User: One arginine stands out in this binding site, lying on a strand where an antibody Fv meets it with both charge and packing. The target is a putative gamma-glutamylcyclotransferase from Acetobacteraceae, possibly one domain of it.

Target: MRVFLYGTLLDPRVLAARAGRHGLRGVPAILPGWRRVALRGQPYPTLLRARCHSVHGLVVTLAGAPLRRLHAYEGAAYRLRPVRLRLSRGRLAALAWIAHPALAAAGSPWRTLP

Starting Fv: VH: EVQLVQSGAEVKKPGSSVKVSCKASGGTFESLYSSWVRQAPGQGLEWMGGITPQVDLANYAQKFQGRVTITADESTSTAYMELSSLRSEDTAVYYCARLLESGIELHYSWGQGTLVTVSS VL: NFMLTQPHSVSESPGKTVTISCTRSSGSIRRNAVYWYQQRPGSAPTTVIYRNDFRPSGVPDRFSGSIDSSSNSASLTISGLKTEDEADYYCQSREEGSNIYVFGGGTKLTVL

Predicted complex (target, then binder):
């Protein structure tokens, strides 16, 4: 599966630790029509649909145990949902962990934790 | 309005297994998470395990690891919990607790409970 | 492994405000969402707070939740106490970075 990373998993140390696998390499990608926001009361991000916005991130290929470990890390609040990405070479269909919109803090852009 | 309906009370012998069902009704729902919680007489709530159906990922409390199996059937909106090698201390009310989505709404719902009595 | 510690019992008079604490022994209360459940005698639990401070539909706004990162704790606050609020209350949170959950020991609320 191709999965778009836009939050805490953009840190390669977090990604390797939570996937239980070294050498996962991401390709730069843009997700148009979405914006990154905080979860309500939580230091983690989600995505909301938003015209004229885009999200920069990485796309990685995940399967099997690494994918399942990362889903456990994301937790029950998130569901893998289809997205369309832009890369330097064109477009790509992928998945992203997106929380239900009711859990988003729509007025609060997500900031990276220290 | 979502309702979680669990299977009926059961009387079991030590060493046997029990499988409890939990069906969601009252609309069309996607199951984000389904968990199982038990309560022994006069005791508090005890988390047993849960399942994330989208990736078929079940997690169990260490105490139940190896004796509990939690599954989901998304076509019937039903979650299942099977507990094997039953002992008298497994006598409890077993609850399902589920996070369901219906369009723009989230539902944090509990089933009515299923009494499982383990006696010789 | 972690524990959630709640007082065994609390009591207060009708119309007053009570706060039930839930202290996490390790890992971060802020990173791991807290849920609160009410269980009246002989009944199944119901969810009164999810993800720290959200109320499900049908839960009165006199129920509120909060967290305090400095004490690594969560609180359930019930204002305008009614006799129907007499119940056991449980907090719940997860192990850091996983889908393993733990309940607090429960708090019996008595409305005198």
């Amino acid at each position: 599966m191709r999965v778009f990373l836009y939050g805490t998993l953009l840190d390669p140390r977090v990604l390797a630790a939570r996937a239980g696998r070294h050498g996962l390499r991401g390709v730069p990608a843009i997700l148009p029509g979405w914006r990154r926001v905080a979860l309500r009361g939580q230091p983690y991000p989600t995505l909301l649909r938003a015209r004229c916005h885009s999200v920069h991130g990485l796309v990685v290929t995940l399967a099997g145990a690494p994918l399942r470990r990362l889903h456990a890390y994301e937790g029950a609040a998130y569901r893998l949902r289809p997205v369309r990405l832009r890369l330097s070479r064109g477009r790509l269909a992928a998945l992203a962990w997106i929380a239900h919109p009711a859990l988003a803090a729509a007025g609060s852009p997500w900031r990276t934790l220290p | 309005e979502v309702q979680l309906v669990q299977s009926g009370a059961e009387v079991k012998k030590p060493g046997s297994s029990v499988k409890v069902s939990c069906k969601a009704s009252g609309g069309t729902f996607e199951s984000l998470y389904s968990s199982w919680v038990r309560q022994a007489p006069g005791q508090g709530l005890e988390w047993m395990g849960g399942i994330t159906p989208q990736v078929d990922l079940a997690n169990y409390a260490q105490k139940f690891q190896g004796r509990v199996t939690i599954t989901a059937d998304e076509s019937t909106s039903t979650a299942y919990m099977e507990l094997s090698s039953l002992r008298s201390e497994d006598t409890a009310v077993y609850y399902c607790a589920r996070l369901l989505e219906s369009g723009i709404e989230l539902h944090y719902s509990w089933g009515q409970g299923t009494l499982v009595t383990v006696s010789s | 492994n972690f524990m959630l510690t709640q007082p065994h019992s609390v009591s207060e008079s009708p119309g007053k405000t009570v706060t039930i604490s839930c202290t996490r022994s390790s890992g971060s209360i802020r990173r791991n969402a807290v849920y609160w459940y009410q269980q009246r005698p002989g009944s199944a639990p119901t969810t009164v707070i999810y993800r720290n401070d959200f109320r499900p539909s049908g839960v009165p706004d006199r129920f509120s939740g909060s967290i305090d990162s400095s004490s690594n704790s969560a609180s359930l606050t019930i204002s305008g106490l009614k006799t129907e609020d007499e119940a056991d209350y449980y907090c719940q949170s997860r192990e850091e970075g996983s889908n393993i959950y733990v309940f607090g020991g429960g708090t019996k609320l008595t409305v005198l």

How do they fit together?

Reply: Every structure and binding effect here is a prediction model's presumably reasonable guess, not a measurement. Numbering is sequential along each chain; antibody residues are marked heavy or light, and the rest are the target's.

That arginine, Arg79, forms a salt bridge with heavy Glu30. The heavy chain also covers His71, Ala76 and His100, while the light chain reaches Leu103 and the loop around Gln42.

User: What happens with valine in place of heavy Leu32, aspartate in place of heavy Gln54 and phenylalanine in place of light Ala33?

Reply: Both heavy residues rest against Arg79, and the glutamine also contacts Leu80 and hydrogen-bonds to its backbone. Light Ala33 grazes Gln42. This variant is expected to be a weaker binder, so the starting design remains the baseline. No reliable pose emerges, though the shorter heavy side chains may fail to reach the strand.

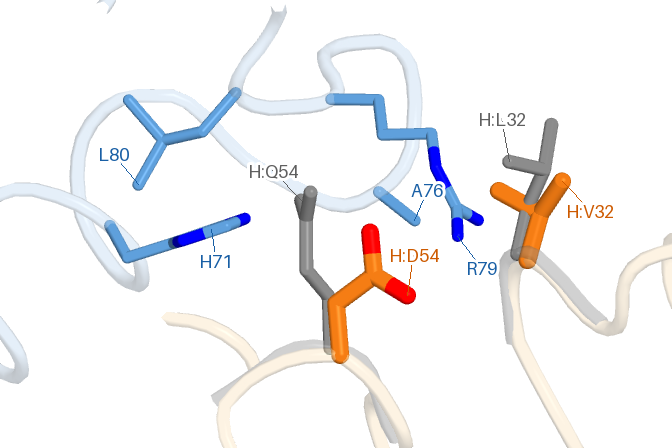
Aspartate in place of heavy Gln54 and valine in place of heavy Leu32, overlaid on the earlier pose, with old side chains gray, new ones orange and target His71, Ala76, Arg79 and Leu80 blue. Each close-up shows one of several predicted models, with close polar atoms joined by dashes; the text counts only contacts that most of the models share.

User: And glutamine in place of heavy Val55, threonine in place of light Arg30 and leucine in place of light Arg31?

Reply: The valine lies against His71, and both arginines brush the loop around Pro43. A weaker binder is expected. Its placement is uncertain, and such faint arginine contacts explain little.

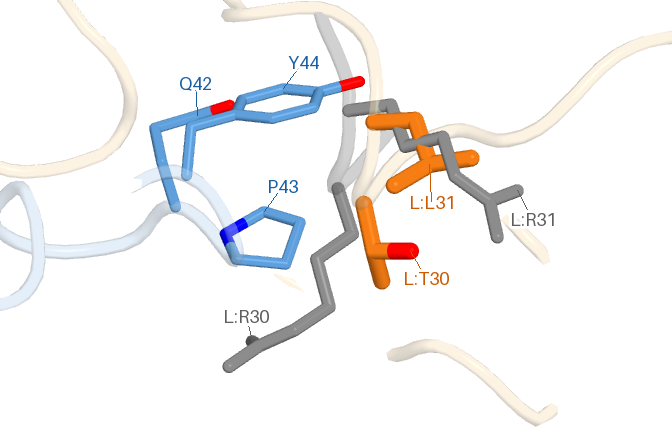
Leucine in place of light Arg31 and threonine in place of light Arg30, near Gln42, Pro43 and Tyr44.

User: What about isoleucine in place of both heavy Gln54 and light Phe54, with tyrosine in place of light Arg30?

Reply: The glutamine holds the strand, the phenylalanine contacts Arg40 and Leu103, and the arginine skims Gly41 through Pro43. This too is expected to be a weaker binder, with no dependable pose. Isoleucine's side chain cannot hydrogen-bond to Leu80, which may contribute.

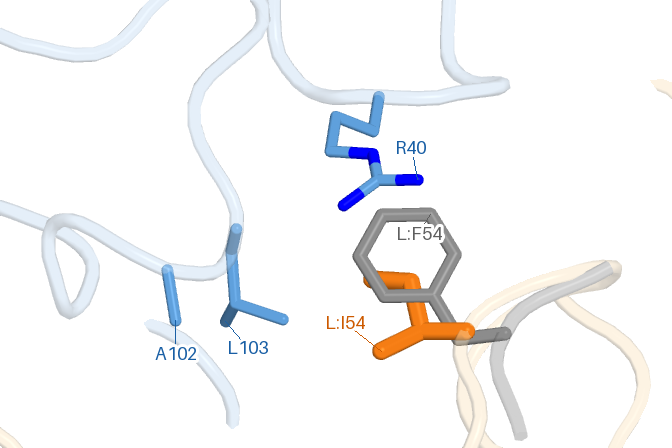
Isoleucine in place of light Phe54, near Arg40, Ala102 and Leu103.

User: Tyrosine in place of heavy Val55 and histidine in place of light Tyr101?

Reply: The valine meets His71, while light Tyr101 just reaches Ala76. The expectation is a weaker binder. Its contacts are unresolved, but a large ring might crowd the space beside His71.

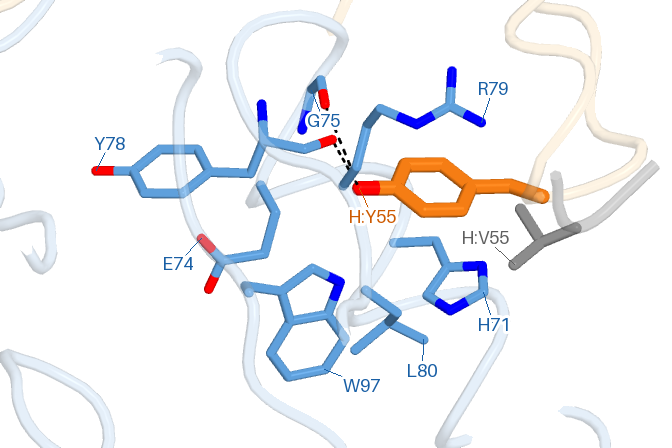
Tyrosine in place of heavy Val55, near His71, Glu74, Tyr78 and Leu80.

User: How about phenylalanine in place of heavy Glu101 and isoleucine in place of light Phe54?

Reply: The glutamate forms a salt bridge with Arg81 and leans on His100; light Phe54 touches Arg40 and Leu103. The pair is expected to give a weaker binder. No trustworthy pose results, although leaving Arg81 without its opposite charge is a plausible cost.

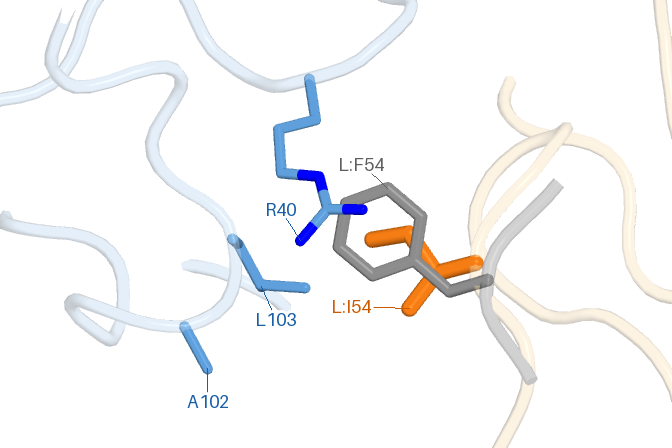
Isoleucine in place of light Phe54, beside Arg40, Ala102 and Leu103.

User: Isoleucine in place of heavy Gln54 with aspartate in place of heavy Glu101?

Reply: The originals bond to the Leu80 backbone and to Arg81, respectively. Again a weaker binder is expected, and the starting design stays the baseline. The pose is unclear. Aspartate keeps the charge with less reach, but losing the glutamine could suffice to explain the result.

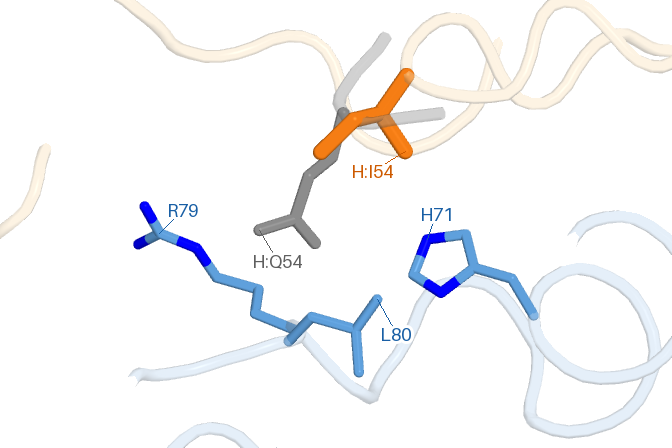
Isoleucine in place of heavy Gln54, near His71, Arg79 and Leu80.

User: What of isoleucine in place of both heavy Thr52 and light Phe54, plus aspartate in place of heavy Glu105?

Reply: The threonine sits against His71, the phenylalanine against Arg40 and Leu103, and the glutamate grazes His100. This variant is expected to be a much stronger binder and becomes the baseline. Heavy Ile52 reaches Ala76 as well as His71, light Ile54 keeps only Arg40, and heavy Asp105 stays marginal. Better nonpolar packing at heavy position 52 is a likely contributor, though no mutation is isolated.

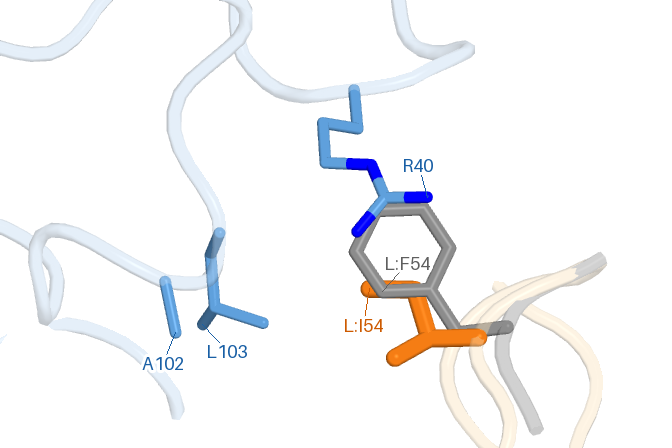
Isoleucine in place of light Phe54, with Arg40, Ala102 and Leu103.

User: And isoleucine in place of heavy Gln54 with aspartate in place of light Asn99?

Reply: In this baseline both amides hydrogen-bond to target backbone, the glutamine at Leu80 and the asparagine at Ala72. A much weaker binder is expected, without a settled pose. Neither new side chain normally donates a hydrogen bond, so both links may be lost.

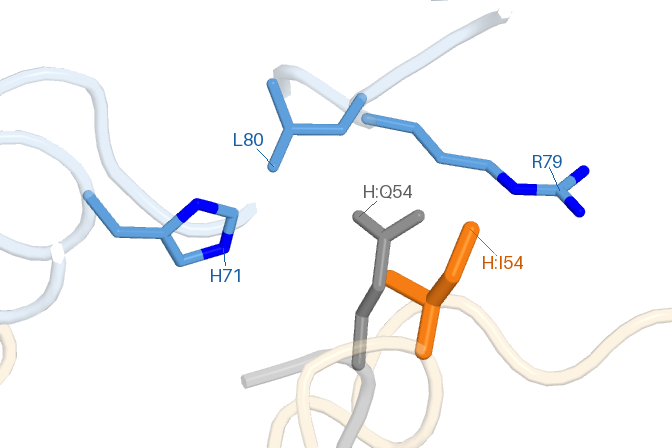
Isoleucine in place of heavy Gln54, beside His71, Arg79 and Leu80.

User: Alanine in place of heavy Ile52, tyrosine in place of heavy Asp56 and glycine in place of light Asn99?

Reply: The isoleucine covers His71 and Ala76, the aspartate's backbone bonds to Arg68, and the asparagine bonds to Ala72. The result is expected to be a far weaker binder. It cannot be placed reliably, but alanine and glycine may leave gaps along the helix.

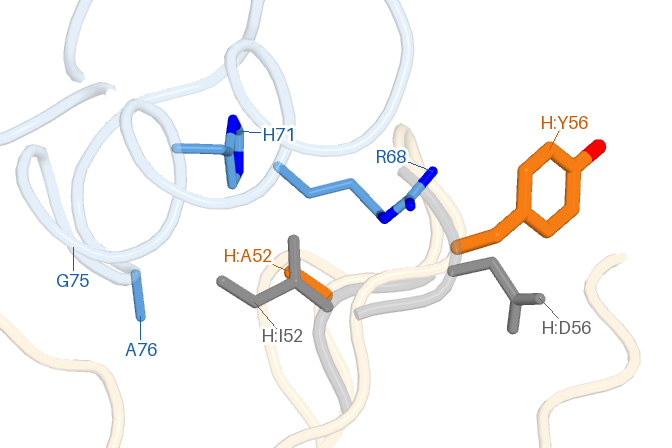
Alanine in place of heavy Ile52 and tyrosine in place of heavy Asp56, near Arg68, His71 and Ala76.

User: What about aspartate in place of light Arg51 and glycine in place of light Tyr101?

Reply: The arginine hydrogen-bonds to Gln42 and lies along Leu103; the tyrosine brushes Ala76. This is expected to be a much weaker binder, its arrangement undetermined. Aspartate is probably too short for both of arginine's roles, and glycine might loosen its own loop.

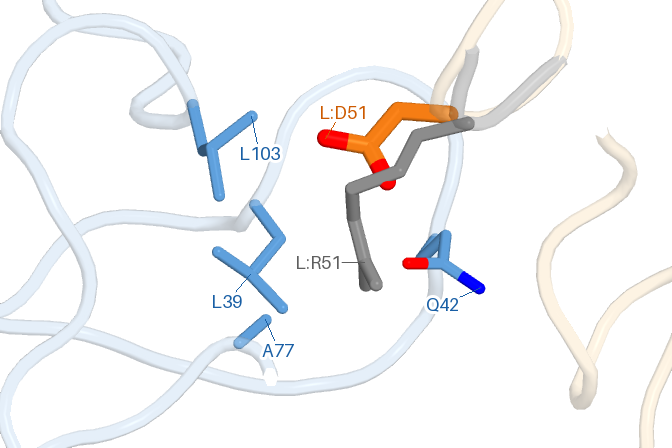
Aspartate in place of light Arg51, overlaid on the earlier pose near Leu39, Gln42, Ala77 and Leu103.

User: Proline in place of heavy Ile52 and isoleucine in place of light Ser98?

Reply: Heavy Ile52 contacts His71 and Ala76, and the serine skims Ala72. The variant is expected to bind about as well, and the baseline stands. Proline shifts to Gly75, and light Ile98 makes no lasting contact. The heavy backbone gains hydrogen bonds to His71, Ala77 and Arg79, while light Arg31 releases Tyr44 and light Arg51 releases Gln42 and Leu103. These changes may cancel out.

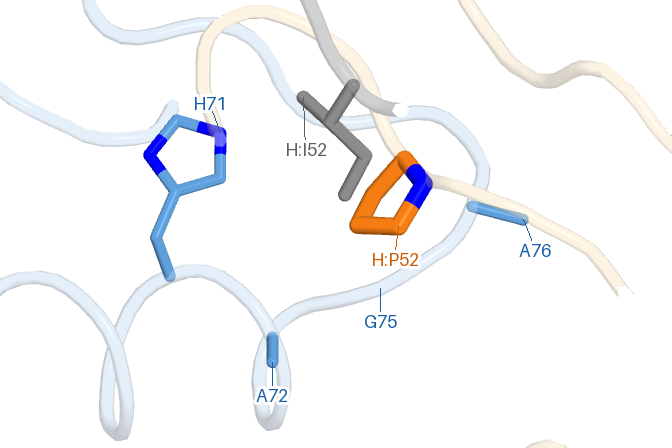
Proline in place of heavy Ile52, near His71, Ala72, Gly75 and Ala76.

User: How about valine in place of heavy Leu106 and glutamate in place of light Asn32?

Reply: The leucine rests on His100 and Leu103, and the asparagine just reaches Gln42. A stronger binder is expected, so both mutations join the baseline. Their own contacts are unchanged, but heavy Ser102 bonds through its backbone to His100, light Arg51 reaches Leu39, and light Arg94 bonds to the Ala72 backbone. Light Arg31 loses its packing against Tyr44. The smaller valine may let neighboring loops settle closer, though the glutamate could also contribute.

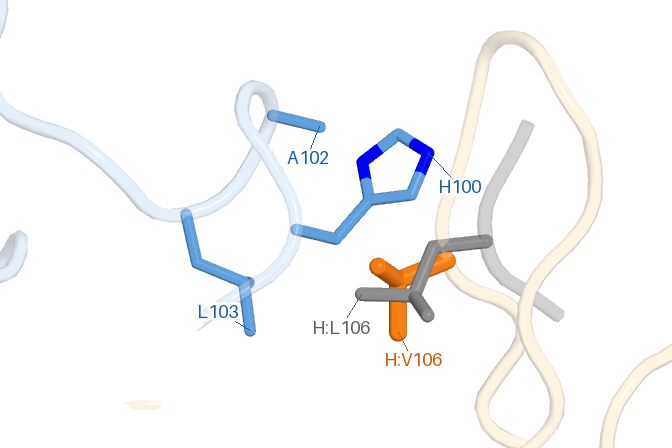
Valine in place of heavy Leu106, near His100, Ala102 and Leu103.

User: Threonine in place of heavy Ile52 and tyrosine in place of heavy Val106?

Reply: The isoleucine now touches just His71, and the valine His100 and Leu103. This variant is expected to be a much weaker binder. Both replacements keep those partners, and a backbone hydrogen bond to His100 moves from heavy Ser102 to heavy Ile104. The contacts do not explain so large a drop.

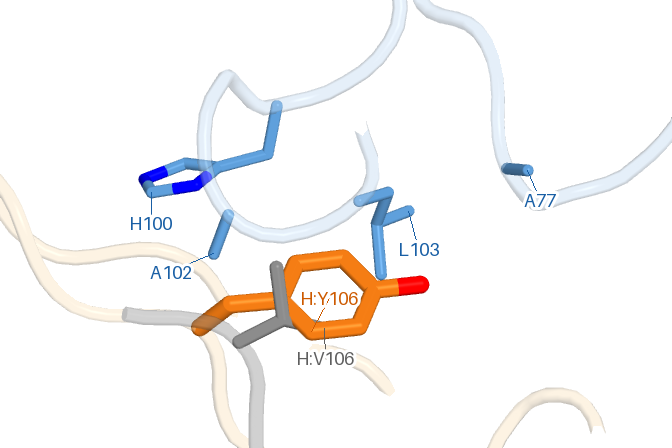
Tyrosine in place of heavy Val106, near Ala77, His100 and Leu103.

User: And methionine in place of light Arg94 with valine in place of light Tyr101?

Reply: The arginine hydrogen-bonds to the backbone of Ala72 and Tyr73, while the tyrosine grazes Ala76. The expectation is a far weaker binder, with no credible pose. Methionine cannot donate hydrogen bonds to carbonyls at the helix end, a likely cost, although every variant replacing light Tyr101 also fares poorly.

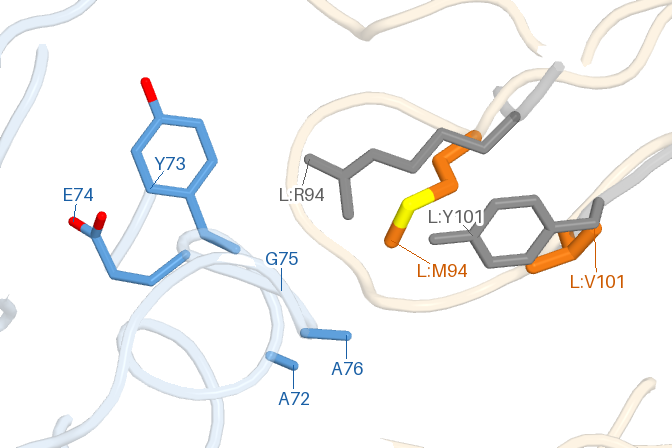
Methionine in place of light Arg94 and valine in place of light Tyr101, near Ala72 through Ala76.

User: Isoleucine in place of both heavy Val55 and light Arg31?

Reply: The valine nestles against Arg68 and His71, and the arginine's backbone bonds to Tyr44. A much weaker binder is expected, leaving the baseline unchanged. With the pose uncertain, either a tight fit beside the helix or a disturbed light-chain loop could be responsible.

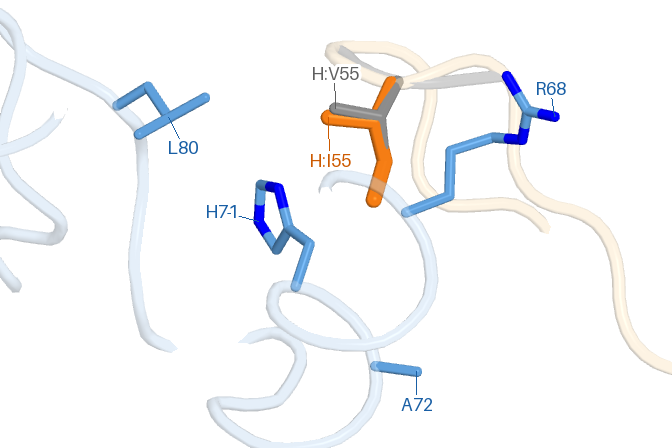
Isoleucine in place of heavy Val55, overlaid on the earlier pose near Arg68, His71, Ala72 and Leu80.

User: What about leucine in place of heavy Ile104 and methionine in place of light Asn99?

Reply: The isoleucine brushes His100 and Ala102, and the asparagine now rests against Ala72. This variant is expected to be a stronger binder and becomes the baseline. Heavy Leu104 stays peripheral, while light Met99 spreads across Ala72, Gly75 and Ala76. A flexible nonpolar side chain plausibly suits these small residues, though the leucine's share is unknown.

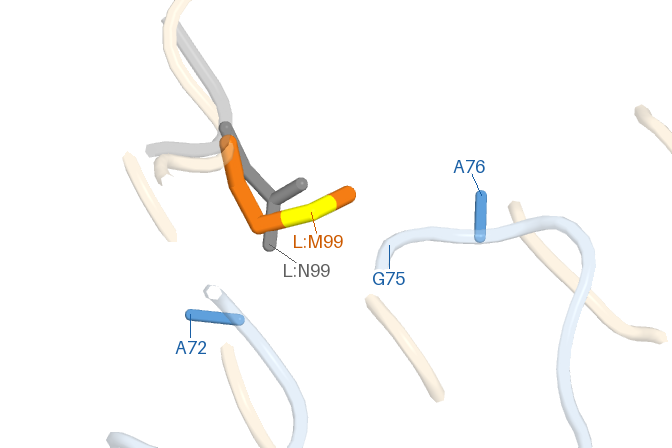
Methionine in place of light Asn99, near Ala72, Gly75 and Ala76.

User: Which design comes out best overall?

Reply: That latest baseline, which is expected to be a much stronger binder than the start. It carries heavy Ile52, heavy Leu104, heavy Asp105 and heavy Val106, with light Glu32, light Ile54 and light Met99.

Final Fv: VH: EVQLVQSGAEVKKPGSSVKVSCKASGGTFESLYSSWVRQAPGQGLEWMGGIIPQVDLANYAQKFQGRVTITADESTSTAYMELSSLRSEDTAVYYCARLLESGLDVHYSWGQGTLVTVSS VL: NFMLTQPHSVSESPGKTVTISCTRSSGSIRREAVYWYQQRPGSAPTTVIYRNDIRPSGVPDRFSGSIDSSSNSASLTISGLKTEDEADYYCQSREEGSMIYVFGGGTKLTVL

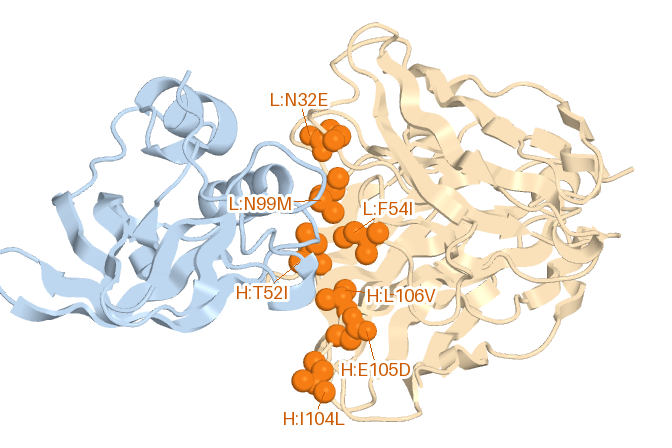
The whole final complex, target pale blue and antibody pale orange, with side chains that differ from the start as orange spheres.

User: So what does this target want from a binder?

Reply: The predictions favor acids facing the strand's arginines, with heavy Glu30 at Arg79 and heavy Glu101 at Arg81. They also favor long hydrogen-bonding side chains: heavy Gln54 for the Leu80 backbone, light Arg94 for the backbone of Ala72 and Tyr73, and light Arg51 for Gln42.

Between these anchors, they prefer nonpolar side chains of fitting size: heavy Ile52 and heavy Val55 against His71, compact heavy Val106 against His100 and Leu103, and light Met99 over Ala72, Gly75 and Ala76.

Because the mutations come in groups, each preference is an inference. Still, the predictions argue against removing or shortening the polar anchors, enlarging heavy Val55, putting a bulky ring at heavy position 106, or assuming that a residue with faint contacts, such as light Tyr101, is free to change.